The target is a Fido domain-containing protein from Leifsonia, and the sequence shown may cover only one domain of it. The binder, an antibody Fv, sits against a helix near the target's N-terminus, the loop that follows it and part of a later helix.

Target sequence: MTLEESFLVITAVHGGNPLDYVRDTVLLQSALDRPTATLFGRDAYPDVYAKGAALLHSLLRNHALLDGNKRTGWIICALFFRLNGYEEHYDEDAMFDTILAIAEGELQEVGDIAQRLSVWFTPVVRG

Starting antibody: VH: QVQLVQSGAEVKKPGASVKVSCKAFGYTLTKHIMHWVRQAPGQGLEWVGWIIPKLGITNYAQKFQGRVTMTRDTSISTAYMELSRLRSDDTAVYYCARLNILNQAFDIWGQGTMVTVSS VL: DIQMTQSPSSVSASVGDRVTIACRASESVSNYLNWYQQRPGKAPQLLIYAASTLQSGVPSRFSGSGSGTDFTLTINSLQPEDFATYYCQQQSKIPLTFGGGTKLEIK

Here is the predicted structure of the unmutated complex.
């Protein structure tokens, strides 16, 4: 997902100017780039759930979004999965608890976040 | 010249579906958000939902959830709105409208498509 | 949802008159308020965006003012082609909502 695509999404979901929801566009770009990050010539996040977890963790922790916009971070993450051919099945209370745990530093490991996301996002089965 | 050209009027029976097309000319469909708005005869404007053509992602007003599907074909610069299980109170002119992200307004509207649902 | 209330619902005026149309939002929409003109049998057309900015090609007799919850569209020196229905629309929060419209009739 590009920065331009994230702005379309933010406007579409919230209305108004996307910059009303973004604190730092450089940090937002950094978070959006996490799924494609490499380490020693290999993908730092080798599967879609690890990529989505890295994205969500960065969006909630690097302060790219204005305070109170944790739902925007989730929406961008959900769109990442949808663009990769996944559909969502989540309980809003459990989703909210996970977002808070990440944002407050209680849930830090990409692997643990990825495991939670795997319950909520499953491949679309199409013929 | 920037314009949106919609498909022609439709007459449907209750329970049927209708699919309205909206073709974009003079701009890049994937750089903007497409909205759909309807207007019942003699009534005001009612927001139906949006699609982000670049991403294929949609959002619908609660009233239409489960009955409306918005799609696009970017290869022919065309957006679509399909409304199923039609009833007489779905009789309206259906407009596509481009949201221009720079000015945050519907700056280009299609000519409208009259959908008549008669029992 | 943000409710948009327009007043009056209709107005009769003569060519050359000054007409004002009010729009009130149920909560602040900042300056994310747009005005559209709809002539009979035609699609709406954008007149004003961001509360007060005229769209390209719109005559200068149209003006918009206000911010937050209270907005006004003014037409100075009314012309015959201004016979239309006018809608305000908030662009601040999904779902996007329109005012009920103001029908301008020429005496």
């Amino acid at each position: 997902m590009t920065l331009e695509e994230s702005f379309l999404v933010i406007t579409a979901v919230h209305g108004g100017n996307p910059l009303d929801y973004v604190r730092d566009t450089v940090l937002l770009q950094s978070a959006l780039d996490r799924p494609t990050a490499t380490l020693f010539g290999r993908d730092a996040y080798p599967d879609v759930y690890a990529k989505g977890a890295a994205l969500l963790h960065s969006l909630l922790r690097n302060h790219a979004l204005l305070d109170g916009n944790k739902r925007t971070g989730w929406i961008i993450c959900a769109l990442f999965f949808r663009l990769n051919g996944y559909e969502e099945h989540y309980d809003e209370d459990a989703m909210f608890d996970t977002i808070l745990a990440i944002a407050e530093g209680e849930l830090q490991e990409v692997g643990d976040i990825a495991q939670r996301l795997s319950v909520w996002f499953t491949p679309v089965v199409r013929g | 010249q920037v314009q949106l050209v919609q498909s022609g009027a439709e007459v449907k029976k209750p329970g049927a579906s209708v699919k309205v097309s909206c073709k974009a000319f003079g701009y890049t469909l994937t750089k903007h958000i497409m909205h759909w708005v309807r207007q019942a005869p003699g009534q005001g404007l009612e927001w139906v939902g949006w699609i982000i053509p670049k991403l294929g992602i949609t959002n619908y007003a609660q009233k239409f959830q489960g009955r409306v599907t918005m799609t696009r074909d970017t290869s022919i610069s065309t957006a679509y709105m399909e409304l199923s299980r039609l009833r007489s109170d779905d009789t309206a002119v259906y407009y596509c409208a481009r949201l221009n992200i720079l000015n945050q307004a519907f700056d280009i509207w299609g000519q409208g498509t009259m959908v008549t649902v008669s029992s | 949802d943000i409710q948009m209330t327009q007043s009056p619902s209709s107005v009769s005026a003569s060519v050359g008159d000054r007409v004002t149309i009010a729009c009130r939002a149920s909560e602040s929409v900042s300056n994310y308020l747009n005005w559209y003109q709809q002539r009979p049998g035609k699609a709406p057309q954008l007149l004003i965006y961001a509360a007060s900015t005229l769209q390209s090609g719109v005559p200068s007799r149209f003006s918009g003012s206000g911010s937050g919850t209270d907005f006004t569209l003014t037409i100075n020196s009314l012309q015959p082609e201004d016979f239309a229905t006018y809608y305000c629309q908030q662009q601040s929060k999904i779902p996007l909502t329109f005012g009920g419209g103001t029908k301008l009739e020429i005496k």

All structures and outcomes here are computational predictions, and none has been tested experimentally. Residues are numbered sequentially along each chain, without an antibody numbering scheme. Each design is built on and compared with the baseline, the best variant so far, which at first is the starting antibody.

## Design 1: heavy-chain W50I+I57A

Both substitutions lie in CDR-H2. Heavy-chain W50 rests against target A12 and V13 and hydrogen-bonds to the A12 backbone, while heavy-chain I57 contacts target L79.

The design scores below the baseline and is set aside. It cannot be placed reliably on the target, so its contacts are unknown. Isoleucine lacks tryptophan's broad ring and hydrogen-bond donor, and alanine has little reach, so either substitution could be responsible.

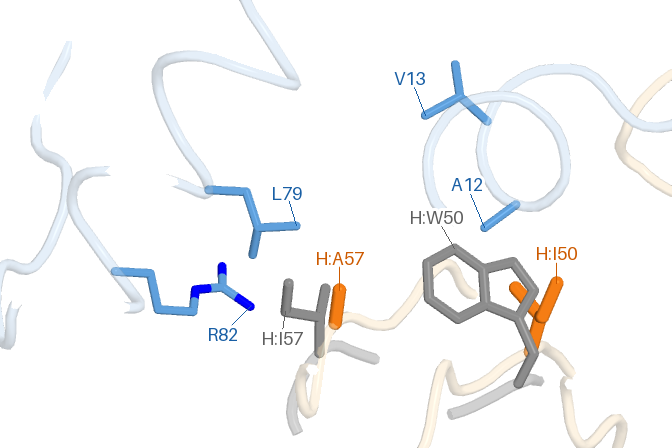
Heavy-chain W50I+I57A near target A12, V13, L79 and R82, with old side chains in gray, new ones in orange and target residues in blue. Only one of the repeated predictions is pictured each time, with dashes for its possible hydrogen bonds; the description keeps to bonds found in a majority of the models.

## Design 2: heavy-chain I52L

Heavy-chain I52, also in CDR-H2, meets a hydrophobic helix face formed by target L8, V9 and A12.

The leucine variant is predicted to bind more weakly, and its position on the target is uncertain. The two side chains have the same size but branch at different carbons, which suggests that shape matters here.

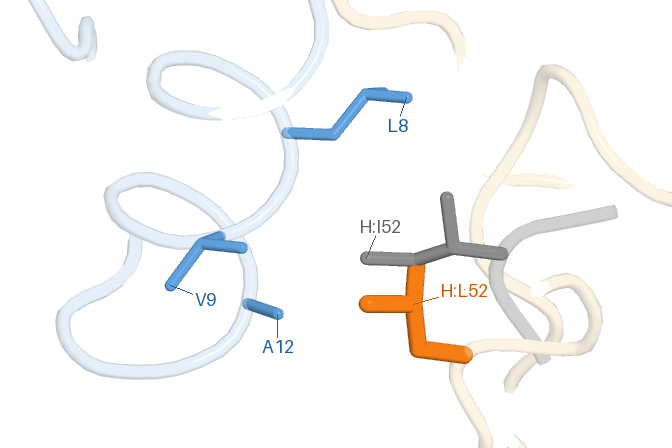
Heavy-chain I52L beside target L8, V9 and A12.

## Design 3: light-chain Y32H

In CDR-L1, light-chain Y32 lies against target G16 and N17, forming hydrogen bonds to the N17 backbone and to target D20.

Histidine scores about level with the baseline and is not adopted. It retains the G16 contact but makes neither hydrogen bond. The contacts do not explain why losing those bonds costs so little.

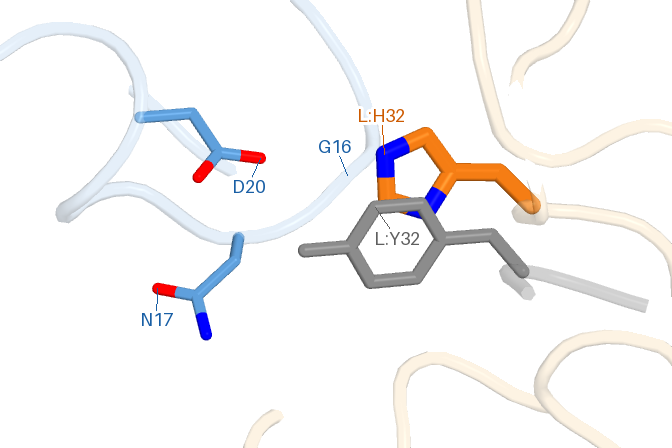
Light-chain Y32H with target G16, N17 and D20.

## Design 4: heavy-chain K54A

Heavy-chain K54 in CDR-H2 touches target E5, although the opposite charges form no salt bridge.

With alanine, the antibody is predicted to bind more tightly, and this design becomes the baseline. Heavy-chain A54 still touches E5. Elsewhere, target T11 gains a hydrogen bond with heavy-chain Q104 and loses its contact with heavy-chain I33. A long, flexible lysine may be costly to confine when its charge goes unpaired, though the gain could also come from the adjustment around T11.

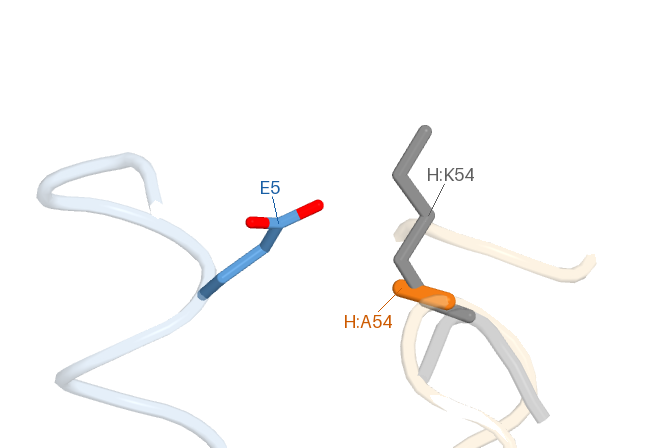
Heavy-chain K54A next to target E5.

## Design 5: heavy-chain I33L

In the baseline, heavy-chain I33 of CDR-H1 sits against target L8 and A12.

Leucine is inferior by the score, and no dependable bound arrangement emerges. As at heavy-chain position 52, the helix face may fit isoleucine's branching close to the backbone better than leucine's more distant fork.

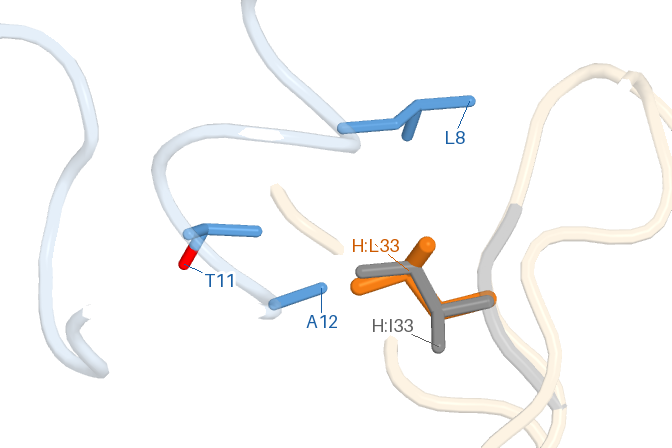
Heavy-chain I33L, overlaid on the baseline pose, with target L8, T11 and A12.

## Design 6: heavy-chain A54K + light-chain T53S

Lysine returns in place of heavy-chain A54, which contacts target E5. Serine replaces light-chain T53, a CDR-L2 residue with no consistent target contact.

Together they score below the baseline. The lysine touches E5, again without a salt bridge, and the serine makes no lasting contact. This agrees with the preference for alanine in design 4, although a contribution from T53S cannot be excluded.

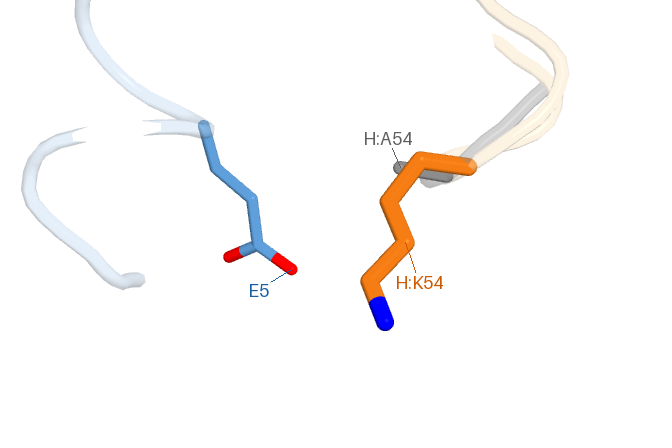
Heavy-chain A54K next to target E5.

## Design 7: heavy-chain I57V

This substitution removes one methyl group from heavy-chain I57, which leans on target L79.

The score is essentially unchanged, so the baseline keeps isoleucine. Valine still reaches L79, suggesting that a slightly smaller branched, hydrophobic side chain can do the same job.

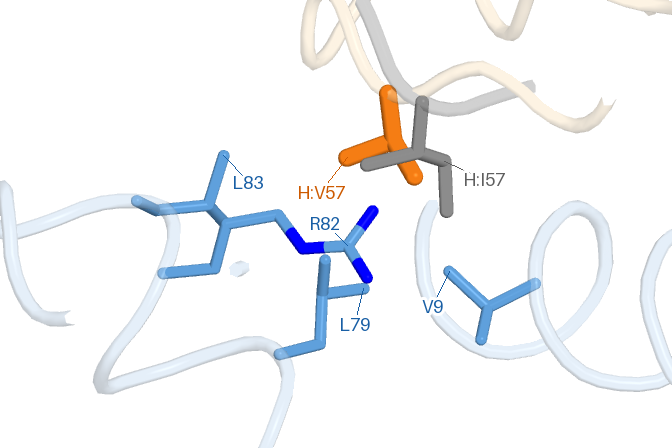
Heavy-chain I57V among target V9, L79, R82 and L83.

## Design 8: heavy-chain L55Y

Heavy-chain L55 in CDR-H2 touches both target helices, at E5 and L83.

Tyrosine is expected to hurt binding. It keeps both contacts, reaches target L79 and hydrogen-bonds to E5, while heavy-chain I33 regains target T11. However, heavy-chain I52, A54 and I101 lose their contacts with target L8, E5 and P18, respectively. The larger ring may shift its neighbors out of place, so a substitution has to be judged across the whole interface.

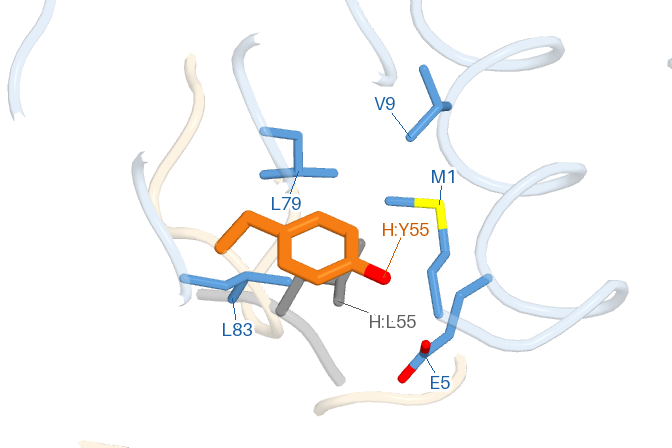
Heavy-chain L55Y with target M1, E5, V9, L79 and L83.

## Design 9: heavy-chain H32D

Heavy-chain H32 in CDR-H1 only grazes target L8.

The aspartate variant scores below the baseline. Its contact with L8 is just as marginal, and heavy-chain A54 loses touch with target E5. These small changes explain little. Possibly the negative charge is unwelcome near a target helix carrying E4 and E5, or histidine helps shape the antibody loop.

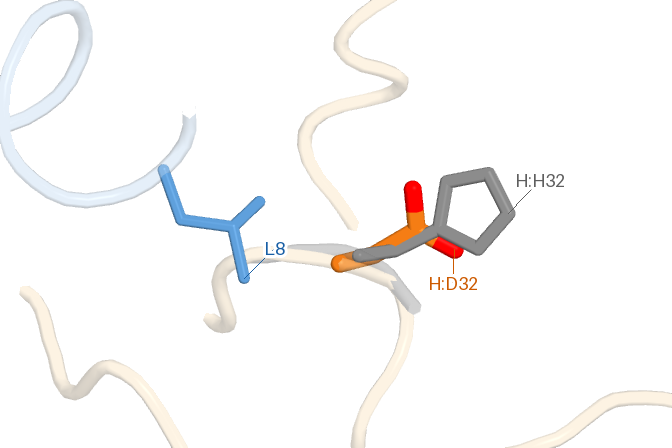
Heavy-chain H32D near target L8.

## Design 10: heavy-chain I57D

Aspartate now replaces heavy-chain I57, the hydrophobic partner of target L79.

Predicted binding is weaker, and the complex is too uncertain for contacts to be read. Since valine is tolerated here, the likely problem is the cost of stripping water from a charged group beside a leucine.

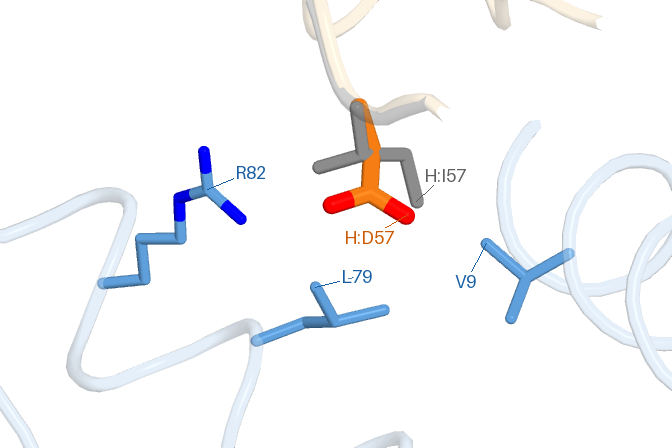
Heavy-chain I57D, overlaid on the baseline pose, with target V9, L79 and R82.

## Design 11: heavy-chain W50I + light-chain K93L

In this baseline, heavy-chain W50 covers target A12 and hydrogen-bonds to its backbone. Light-chain K93 in CDR-L3 just brushes target H14 and G15.

The pair scores far below the baseline and yields no trustworthy placement. Both designs containing W50I fare poorly, which points to a role for the tryptophan's ring and hydrogen bond. Neither tests it alone, however, so the large drop cannot be assigned to one substitution.

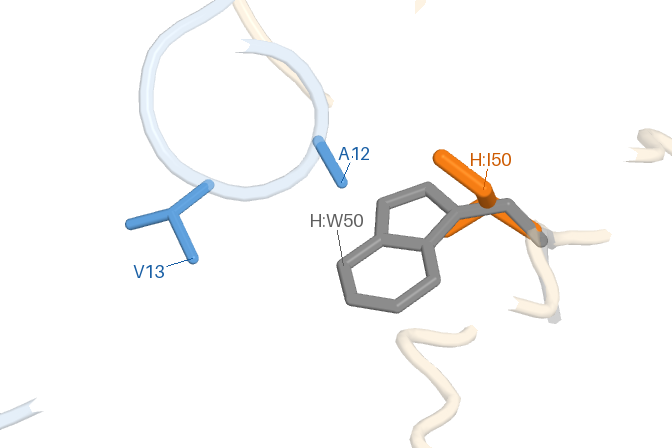
Heavy-chain W50I, overlaid on the baseline pose, with target A12 and V13.

## Design 12: light-chain Y32E

Glutamate replaces light-chain Y32, which covers target G16 and N17 and hydrogen-bonds to the N17 backbone and target D20.

By the score, this design is inferior. The tyrosine's contacts disappear, and the new carboxylate lies close to the negatively charged D20. Target T11 also loses its hydrogen bond with heavy-chain Q104 while regaining contact with heavy-chain I33. Histidine gives up the tyrosine's hydrogen bonds at no clear cost, so charge repulsion or loss of the ring is the more plausible cause.

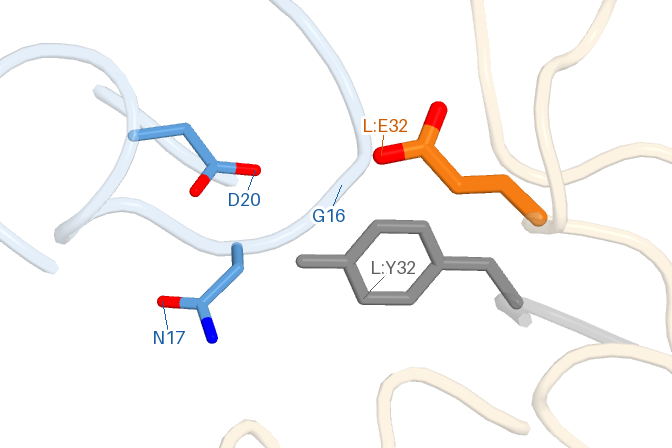
Light-chain Y32E with target G16, N17 and D20.

## Design 13: light-chain S30K+I94V

Light-chain S30 in CDR-L1 has no persistent target contact. Light-chain I94 in CDR-L3 skims the target from A12 to G15.

The combination scores above the baseline and is carried forward alongside heavy-chain K54A. Light-chain K30 forms a salt bridge with target D20. Light-chain V94 settles against target V13 and H14, making a backbone-to-backbone hydrogen bond with H14. Lysine supplies a complementary charge, and the smaller valine may let the backbones approach, but their separate contributions are unknown.

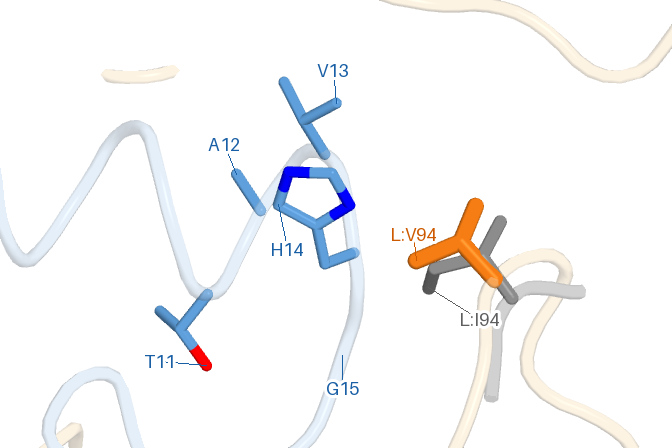
Light-chain I94V alongside target T11, A12, V13, H14 and G15.

## Design 14: light-chain S92G

Light-chain S92 in CDR-L3 makes only glancing contact with target H14, G15 and G16.

Glycine is expected to help binding and joins the baseline. Its contacts with those residues remain faint and do not account for the gain. Glycine allows backbone angles that are difficult for serine, which might ease the fit of neighboring light-chain Q91 and V94 against the target backbone.

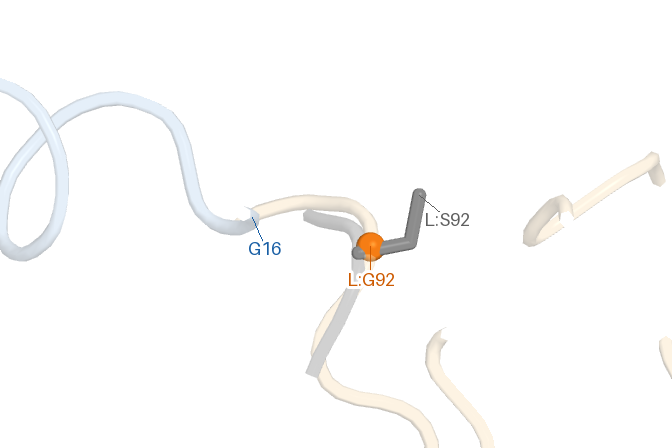
Light-chain S92G near target G16.

## The resulting antibody

The best design overall is design 14, which carries heavy-chain K54A and light-chain S30K+S92G+I94V. It scores far above the starting antibody, and its interface is predicted with moderate confidence.

Final antibody: VH: QVQLVQSGAEVKKPGASVKVSCKAFGYTLTKHIMHWVRQAPGQGLEWVGWIIPALGITNYAQKFQGRVTMTRDTSISTAYMELSRLRSDDTAVYYCARLNILNQAFDIWGQGTMVTVSS VL: DIQMTQSPSSVSASVGDRVTIACRASESVKNYLNWYQQRPGKAPQLLIYAASTLQSGVPSRFSGSGSGTDFTLTINSLQPEDFATYYCQQQGKVPLTFGGGTKLEIK

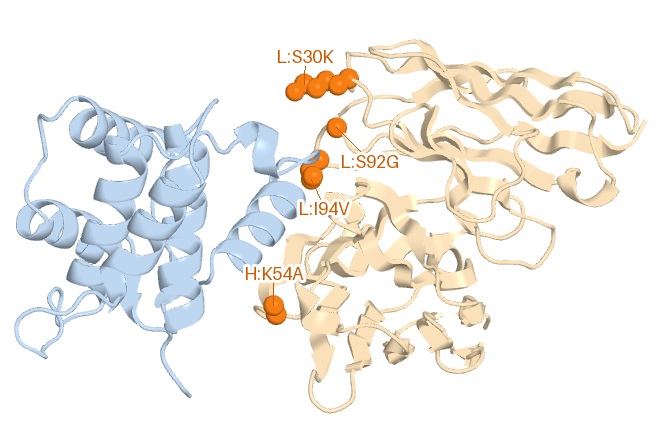
The final complex, with the target in pale blue, the antibody in pale orange and side chains that differ from the start as orange spheres.

Against the target's helices, the predictions favor closely fitted hydrophobic side chains. Heavy-chain I33, W50, I52 and I101 cover the face running from target F7 to V13, while heavy-chain L55 and I57 reach target L83 and L79. In the heavy chain, isoleucine is preferred to leucine at 33 and 52, alanine to lysine at 54, and leucine to tyrosine at 55. Position 57 accepts isoleucine or valine, and tryptophan appears worth keeping at 50.

Around the target's loop, the modelled interface is more polar. Heavy-chain Q104 hydrogen-bonds to target T11 and G16, and light-chain Q91 and V94 pair with the target backbone, although Q104 and Q91, like heavy-chain I101, are never varied. In the light chain, the predictions favor tyrosine or histidine at 32, glycine at 92, and valine at 94 combined with a lysine at 30 facing target D20. They argue against acidic residues at heavy-chain 32 and 57 or light-chain 32, and against assuming that a similar side chain, or one that makes more contacts, will fit as well.